# Shaping a minibinder against an Acinetobacter VCBS repeat-containing protein

The target, a VCBS repeat-containing protein from Acinetobacter, or possibly one domain of it: MKNNNLLLLFFTLTVCSSIVWAETDTGADVQAFIAKDWKILSKVQGDLNGDQQADMVLIIENTDPINIVKNKFNHKKPANLLLNQNERKLLVLFKDAQTYRLIASNSSLPRESNNERPCLIDPLIVDNSPIIQNGQLKITLNYSFRCDSWEVFNNIYTFRYQNPSFDLIGYDLHYFDIPSGDSRTESTNFLTGKIKNVTSTQELDRKNTPKISWSKLKKVPLPKLEQINFERYVQ

The starting design, a 77-residue minibinder: MTERQKKIKEIAEGSVEILKKLRGKDPESKMEEIYELAKSHLPDATEDEVDEILHLSFIEVLNIYQKMLEKELGEDN

The predicted pose of the binder on its target:
Amino acid sequence: MKNNNLLLLFFTLTVCSSIVWAETDTGADVQAFIAKDWKILSKVQGDLNGDQQADMVLIIENTDPINIVKNKFNHKKPANLLLNQNERKLLVLFKDAQTYRLIASNSSLPRESNNERPCLIDPLIVDNSPIIQNGQLKITLNYSFRCDSWEVFNNIYTFRYQNPSFDLIGYDLHYFDIPSGDSRTESTNFLTGKIKNVTSTQELDRKNTPKISWSKLKKVPLPKLEQINFERYVQ
Amino acid sequence: MTERQKKIKEIAEGSVEILKKLRGKDPESKMEEIYELAKSHLPDATEDEVDEILHLSFIEVLNIYQKMLEKELGEDN
Repeated sequence: MKNNNLLLLFFTLTVCSSIVWAETDTGADVQAFIAKDWKILSKVQGDLNGDQQADMVLIIENTDPINIVKNKFNHKKPANLLLNQNERKLLVLFKDAQTYRLIASNSSLPRESNNERPCLIDPLIVDNSPIIQNGQLKITLNYSFRCDSWEVFNNIYTFRYQNPSFDLIGYDLHYFDIPSGDSRTESTNFLTGKIKNVTSTQELDRKNTPKISWSKLKKVPLPKLEQINFERYVQ
Repeated sequence: MTERQKKIKEIAEGSVEILKKLRGKDPESKMEEIYELAKSHLPDATEDEVDEILHLSFIEVLNIYQKMLEKELGEDN
């Protein structure tokens, strides 16, 4: 008789533990989602799923000193430049009343430094990315060079939440070469499948006529945030 | 934004005009001009801070010309 009550108590505790365990990826403080030896580079809030609660997007970076390597570049730039190659992660957290829940992540963000392209400056500007705009997540990567190149360009990825995932709905490239004045934009709308290209040679003191062309995206499913390789361009 | 970050952004804005004059010129001499400008205003600038100044300058150049391109597209009246 008394053993049956103890057994029922264990089942009740097990069920409660399973319920608590099912919510182990939730937490009231965003620090619960950041592992030891990682730091926050960027944090932005906004409603991503239309529930009028501010969700959270983080970019975090590992802090392991083994990934900080000496720059062997010999172009007589500052001789002691260190290259930080620590991994970065994008985390998307939905607000559920008093807690956050991890919805999506991506580990392919470009690192501060690229050992195979040592002239490339960190593509991530924490003030400009991530952005939540009109309920959509935008990731911007800016490419410029401390040596050997005078071009500047960016990639802009636009994601929209469609339960249970974030779909890539837009991709934009903006490119400019300072010495020649050559410019190019590419705008992909994944919902319509259309790609717009605009090219021009920019001259400051006269009107220029841009050239516009259109092409079609090959039929593929909408890419999902977890599937994006943000390092695609630099590889 | 800290006072140091404000200074970095101000130096980057000044560097935009140096970059705009890079028509068929030696790129390394223009990079040296930007480096000298940064050091004159921020003598203890780190290599990372100089990189930030340069990066912000390039991005502002991109933004300026992107706005010009958008205006040219809207002038097909």

The binder's third helix lies across a site that runs from target I121, I125 and R146, over strand residues V152, H174 and F176, to V198 and P210. Its first two helices meet target W150, I178 and P179. All structures and outcomes here are computed predictions, and real binding may differ. Each variant is built on the current lead, initially the starting design.

## Helices 2 and 3 along the site

Do P27->D, M31->K and Q66->N compromise binding relative to the starting design?

No, they are a predicted improvement, and this variant becomes the current lead. Binder K31 keeps methionine's contact with target W150, adds one with R146, and hydrogen bonds to the backbone of target F145 and S149, as its long, amine-tipped chain allows. Binder D27 only grazes target W150, but its neighbour D26 gains a hydrogen bond to that residue. Binder N66 still rests against target H174. No single replacement can take the credit.

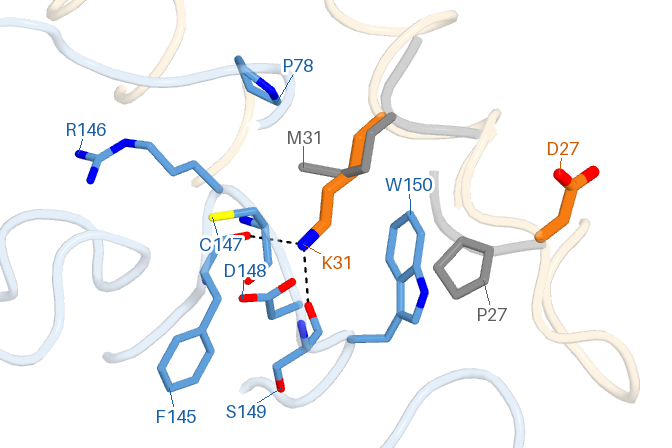
M31->K and P27->D near target F145, S149 and W150, with old side chains gray, new ones orange and target residues blue. In every panel, a dashed line is a polar contact in that particular model; the discussion ignores those that don't recur across predictions.

Do E52->Y and N63->K make this a weaker binder?

No, predicted binding is about unchanged, and neither is kept. Binder Y52 leans on target I125 as the glutamate does, while position 63 finds no lasting partner with either side chain.

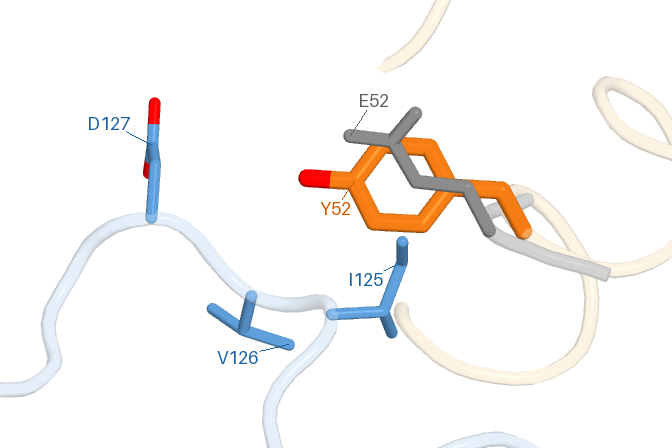
E52->Y beside target I125, V126 and D127.

Would D27->E, F58->Y and M68->R disrupt binding?

Yes, modelled binding is severely disrupted, so the lead stands. Binder Y58 still meets target W150, V152 and I178 but loses S144, and the binder shifts, taking its L19 off target W150 and I178. Binder E27 sits more firmly on target W150, while R68, like the methionine, only brushes target Q202. The added hydroxyl at 58 may fit poorly in this largely nonpolar spot, though it is not tested alone.

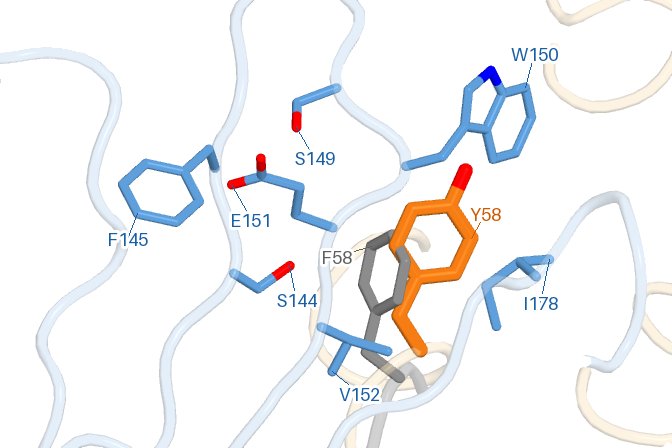
F58->Y among target S144, W150, V152 and I178.

## The far end of helix 3

Consider M68->Y with L69->N. Does the pair raise, lower or preserve binding?

It lowers predicted binding and is dropped. Binder position 68 loses its faint touch on target Q202. Binder L69 lies against target V198 and P210, whereas the polar asparagine just reaches T185. These contacts do not settle which replacement does the harm.

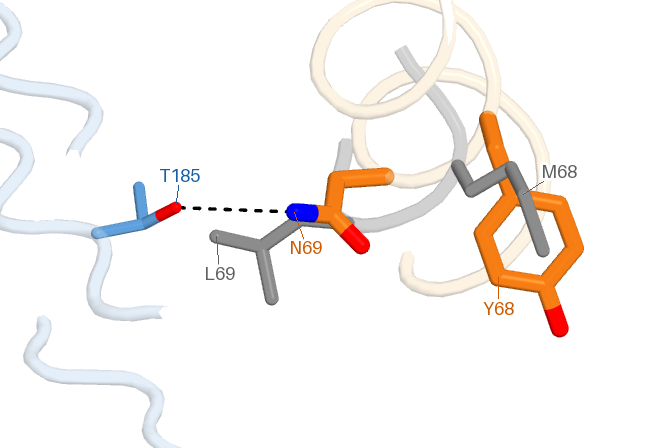
L69->N and M68->Y near target T185, with the old binder laid onto the new pose.

Could you tell me whether the variant with E32->D, M68->E and E72->S loses or gains affinity?

Neither is predicted, and the lead stays. Binder D32 gains a glancing contact with target K77, E68 stays at the fringe of target Q202, and S72 keeps the contact with target P210. These positions seem to tolerate such polar replacements.

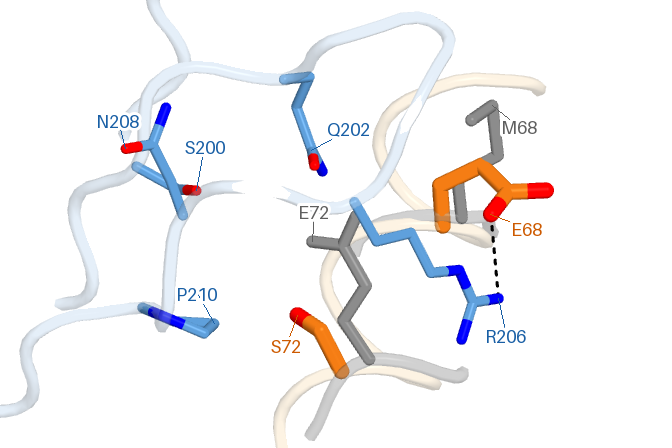
E72->S and M68->E near target Q202, N208 and P210.

## Around target W150 and I178

Could L22->A, K30->D and F58->A boost the binder's hold on the target?

No, they are expected to reduce it sharply, and all are discarded. Binder A22 loses target W150 and I178, and binder D30 also lets go of W150. Binder A58 scarcely reaches the target S144, V152 and I178 that the phenyl ring covers, and the binder shifts. Lost nonpolar packing is a plausible cause, though the blame cannot be divided.

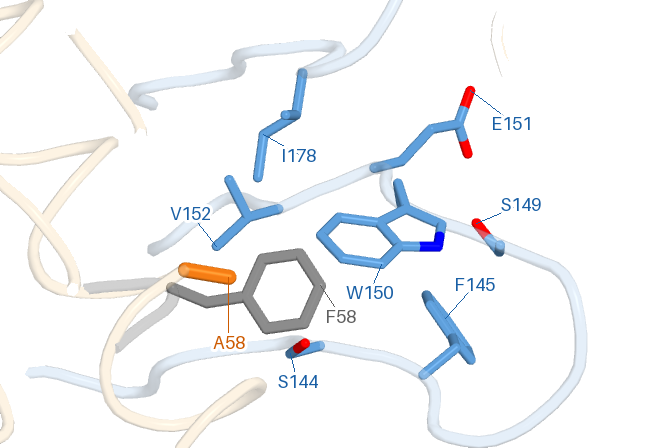
F58->A among target S144, W150, V152 and I178.

Do L22->F and K25->P compromise binding relative to the current lead?

No, the variant roughly matches it in the prediction and is not adopted. Binder F22 keeps target W150 and I178 and adds P179, which binder position 25 stops brushing. The larger ring appears to fit, with no evident net benefit.

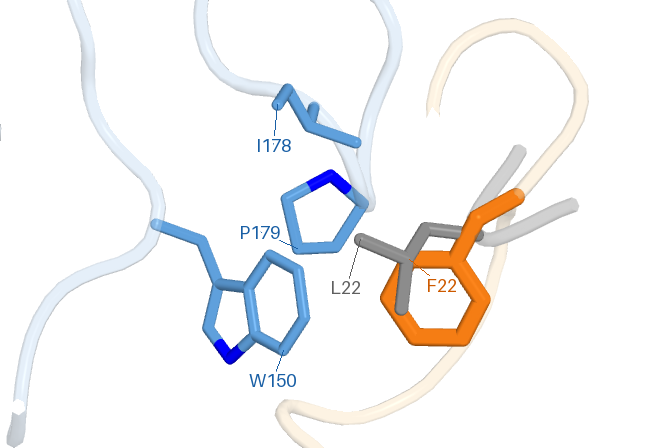
L22->F beside target W150, I178 and P179.

## Around target S144 and R146

Do E47->H, H55->L and L69->F make this a weaker binder?

Yes, it is predicted to be weaker, and the lead holds. Binder L55 still nestles against target I121 and I125 but cannot make histidine's hydrogen bonds to target S144 and the N142 backbone. Binder H47 gains a hydrogen bond to the backbone of target A79, and F69 adds target S200 to V198 and P210. With gains and losses mixed, the cause is unclear.

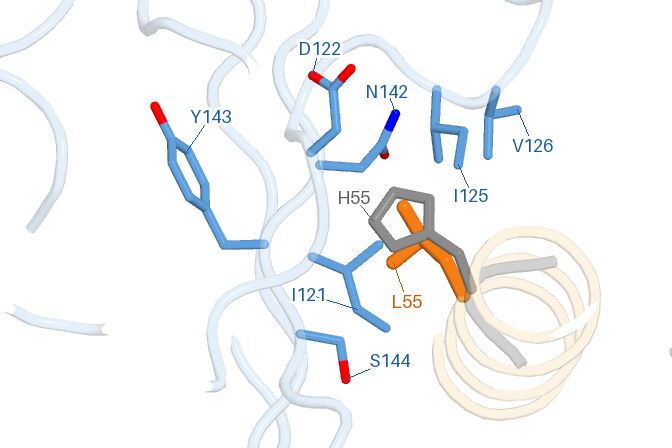
H55->L among target I121, I125, N142 and S144.

Would K31->L and L69->S disrupt binding?

No, computed binding looks undisturbed, and the lead is retained. Binder L31 keeps target W150 but gives up R146 and the backbone hydrogen bonds to F145 and S149. Binder S69 only skims target V198 and S200. Neither the lysine's bonds nor the leucine's packing seems essential, so lost packing at 69 is a poor sole explanation for the earlier decline with L69->N.

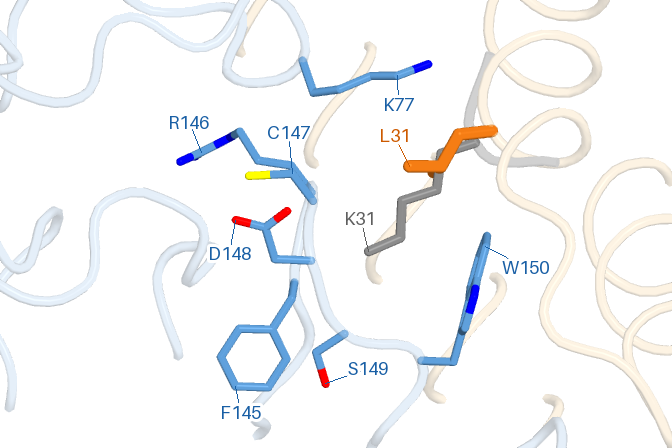
K31->L near target F145, R146, S149 and W150.

Consider H55->E with Y65->E. Does the pair raise, lower or preserve binding?

It greatly lowers predicted binding and is rejected. Binder E55 forms a salt bridge with target R146 but leaves I125, N142, Y143 and S144. Binder E65 keeps target F176 and loses Q202, and binder K31 loses its hydrogen bonds to the target backbone. Placing charges against partly nonpolar surfaces may cost more than the salt bridge returns.

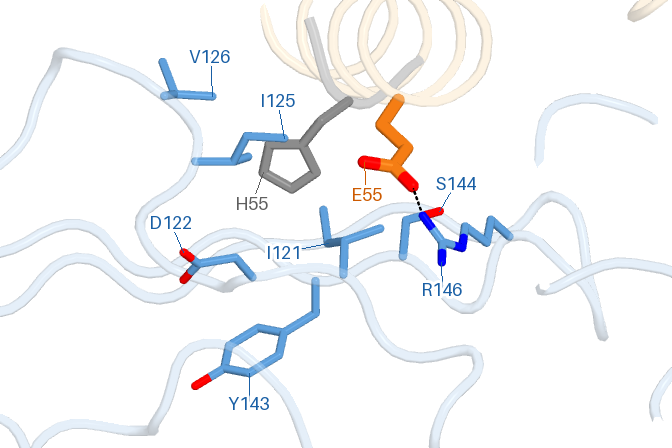
H55->E near target I121, I125, S144 and R146.

Can you say whether the variant with R23->K, H55->L and L62->M loses or gains affinity?

Modelled affinity stays about level, so nothing is carried forward. Binder K23 loses arginine's hydrogen bonds to the backbone of target I178 and Q202. Binder M62 remains on the target strands, trading F153 and N154 for F176. Binder L55 again packs without hydrogen bonding, which suggests that those bonds are dispensable and that the earlier decline with H55->L involves its companion replacements.

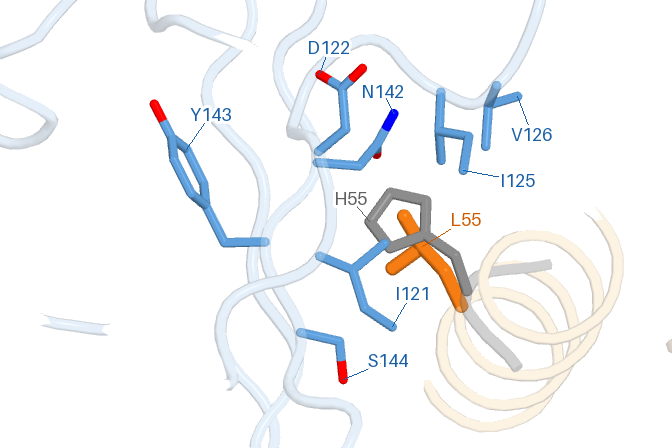
H55->L among target I121, V126, N142 and S144.

## The rim of the interface

Could E28->D, N66->R and E72->H boost affinity?

No, it is expected to stay level, and the lead is unchanged. Binder D28 lightly touches target D148 as well as W150, R66 stays on target H174, and H72 stays on target P210. Quite different side chains make much the same contacts at 66 and 72.

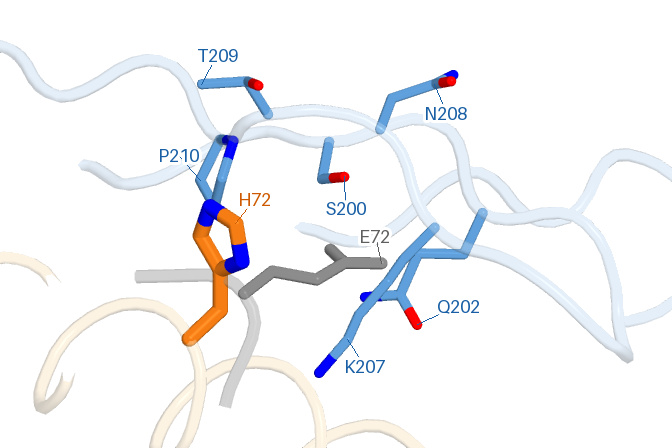
E72->H near target N208, T209 and P210.

Do T46->S and N63->K compromise binding relative to the current lead?

No, they are a predicted improvement, and this variant takes over as the current lead. Binder loop position 46 has no stable target contact before or after, and K63 newly grazes target V126 and N128. The binder also resettles: its D27 and K30 meet target P179, with K30 hydrogen bonding to that backbone, while its L22 leaves target W150 and I178. The replaced residues' own contacts do not explain the gain, and N63->K brings none when paired with E52->Y.

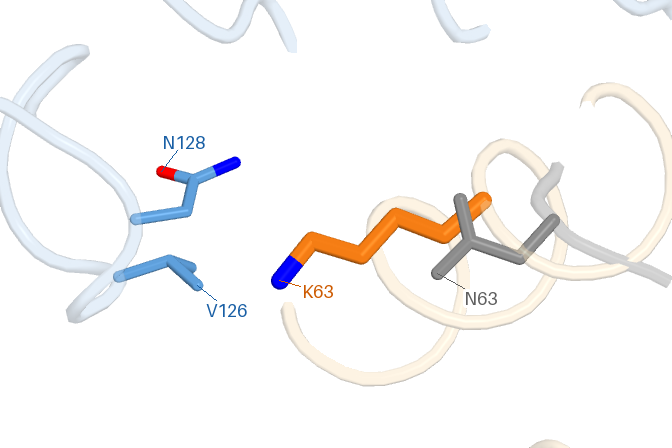
N63->K beside target V126 and N128.

## Helix 1 and its neighbours

Do L19->V and I34->W make this a weaker binder?

Yes, predicted binding is weaker, and neither is kept. The shorter binder V19 meets target F176 instead of I178, while the bulky binder W34 reaches target I178 as well as W150. Binder K31 loses target P179, and binder D51 stops packing against target R146. The redistributed bulk may unsettle the surrounding fit.

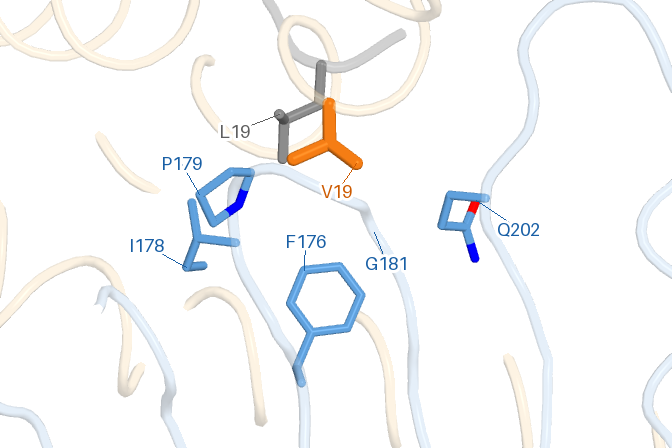
L19->V near target F176, I178 and P179.

Would L19->W, G24->R and K63->N disrupt binding?

Yes, the model predicts severe disruption, and the lead stands. Binder W19 still contacts target I178. Binder R24 lies against target L204 but lacks glycine's backbone hydrogen bond to target E203, and binder N63 brushes target N142 and N154 instead of V126 and N128. Binder K30 and K31 both lose target P179. Added bulk may displace helix 2, though undoing K63 could also matter.

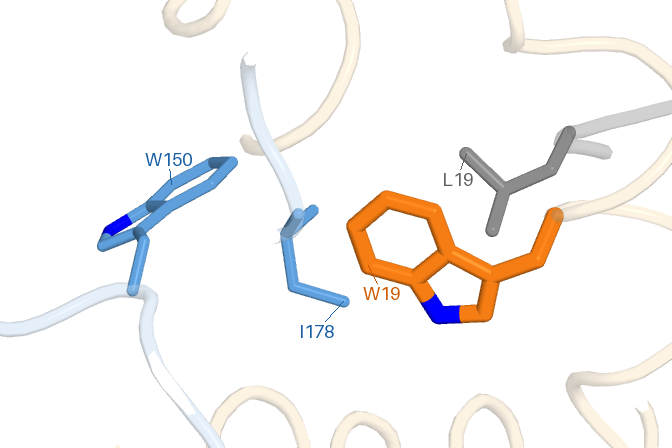
L19->W near target W150 and I178, with the old binder laid onto the new pose.

## The whole interface

The best design carries P27->D, M31->K, T46->S, N63->K and Q66->N. It is predicted to bind far better than the start, with a confidently modelled interface.

Its sequence: MTERQKKIKEIAEGSVEILKKLRGKDDESKKEEIYELAKSHLPDASEDEVDEILHLSFIEVLKIYNKMLEKELGEDN

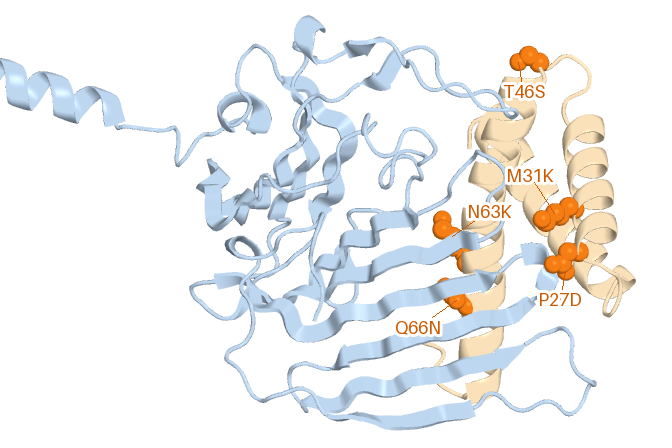
The final complex, with the target pale blue, the binder pale orange and side chains that differ from the start as orange spheres.

What does this target want from a binder?

The predictions favor a nonpolar face on helix 3: binder F58 against target W150, V152 and I178, with binder V61, L62 and Y65 along the strands around target H174 and F176. Medium-sized aliphatic residues at binder 19 and 34 cover target I178 and W150. Polar contacts frame this core, with binder D48 and D51 pairing with target R146, and binder K30 and the G24 backbone holding target E203.

Histidine or leucine can serve at binder 55, and positions 66 and 72 accept varied polar residues, at least before the binder resettles. The predictions disfavor variants that shrink or hydroxylate F58, put glutamate at both 55 and 65, pair Y68 with N69, or crowd 19, 24 and 34 with large side chains. Each of these warnings rests on replacements made in combination.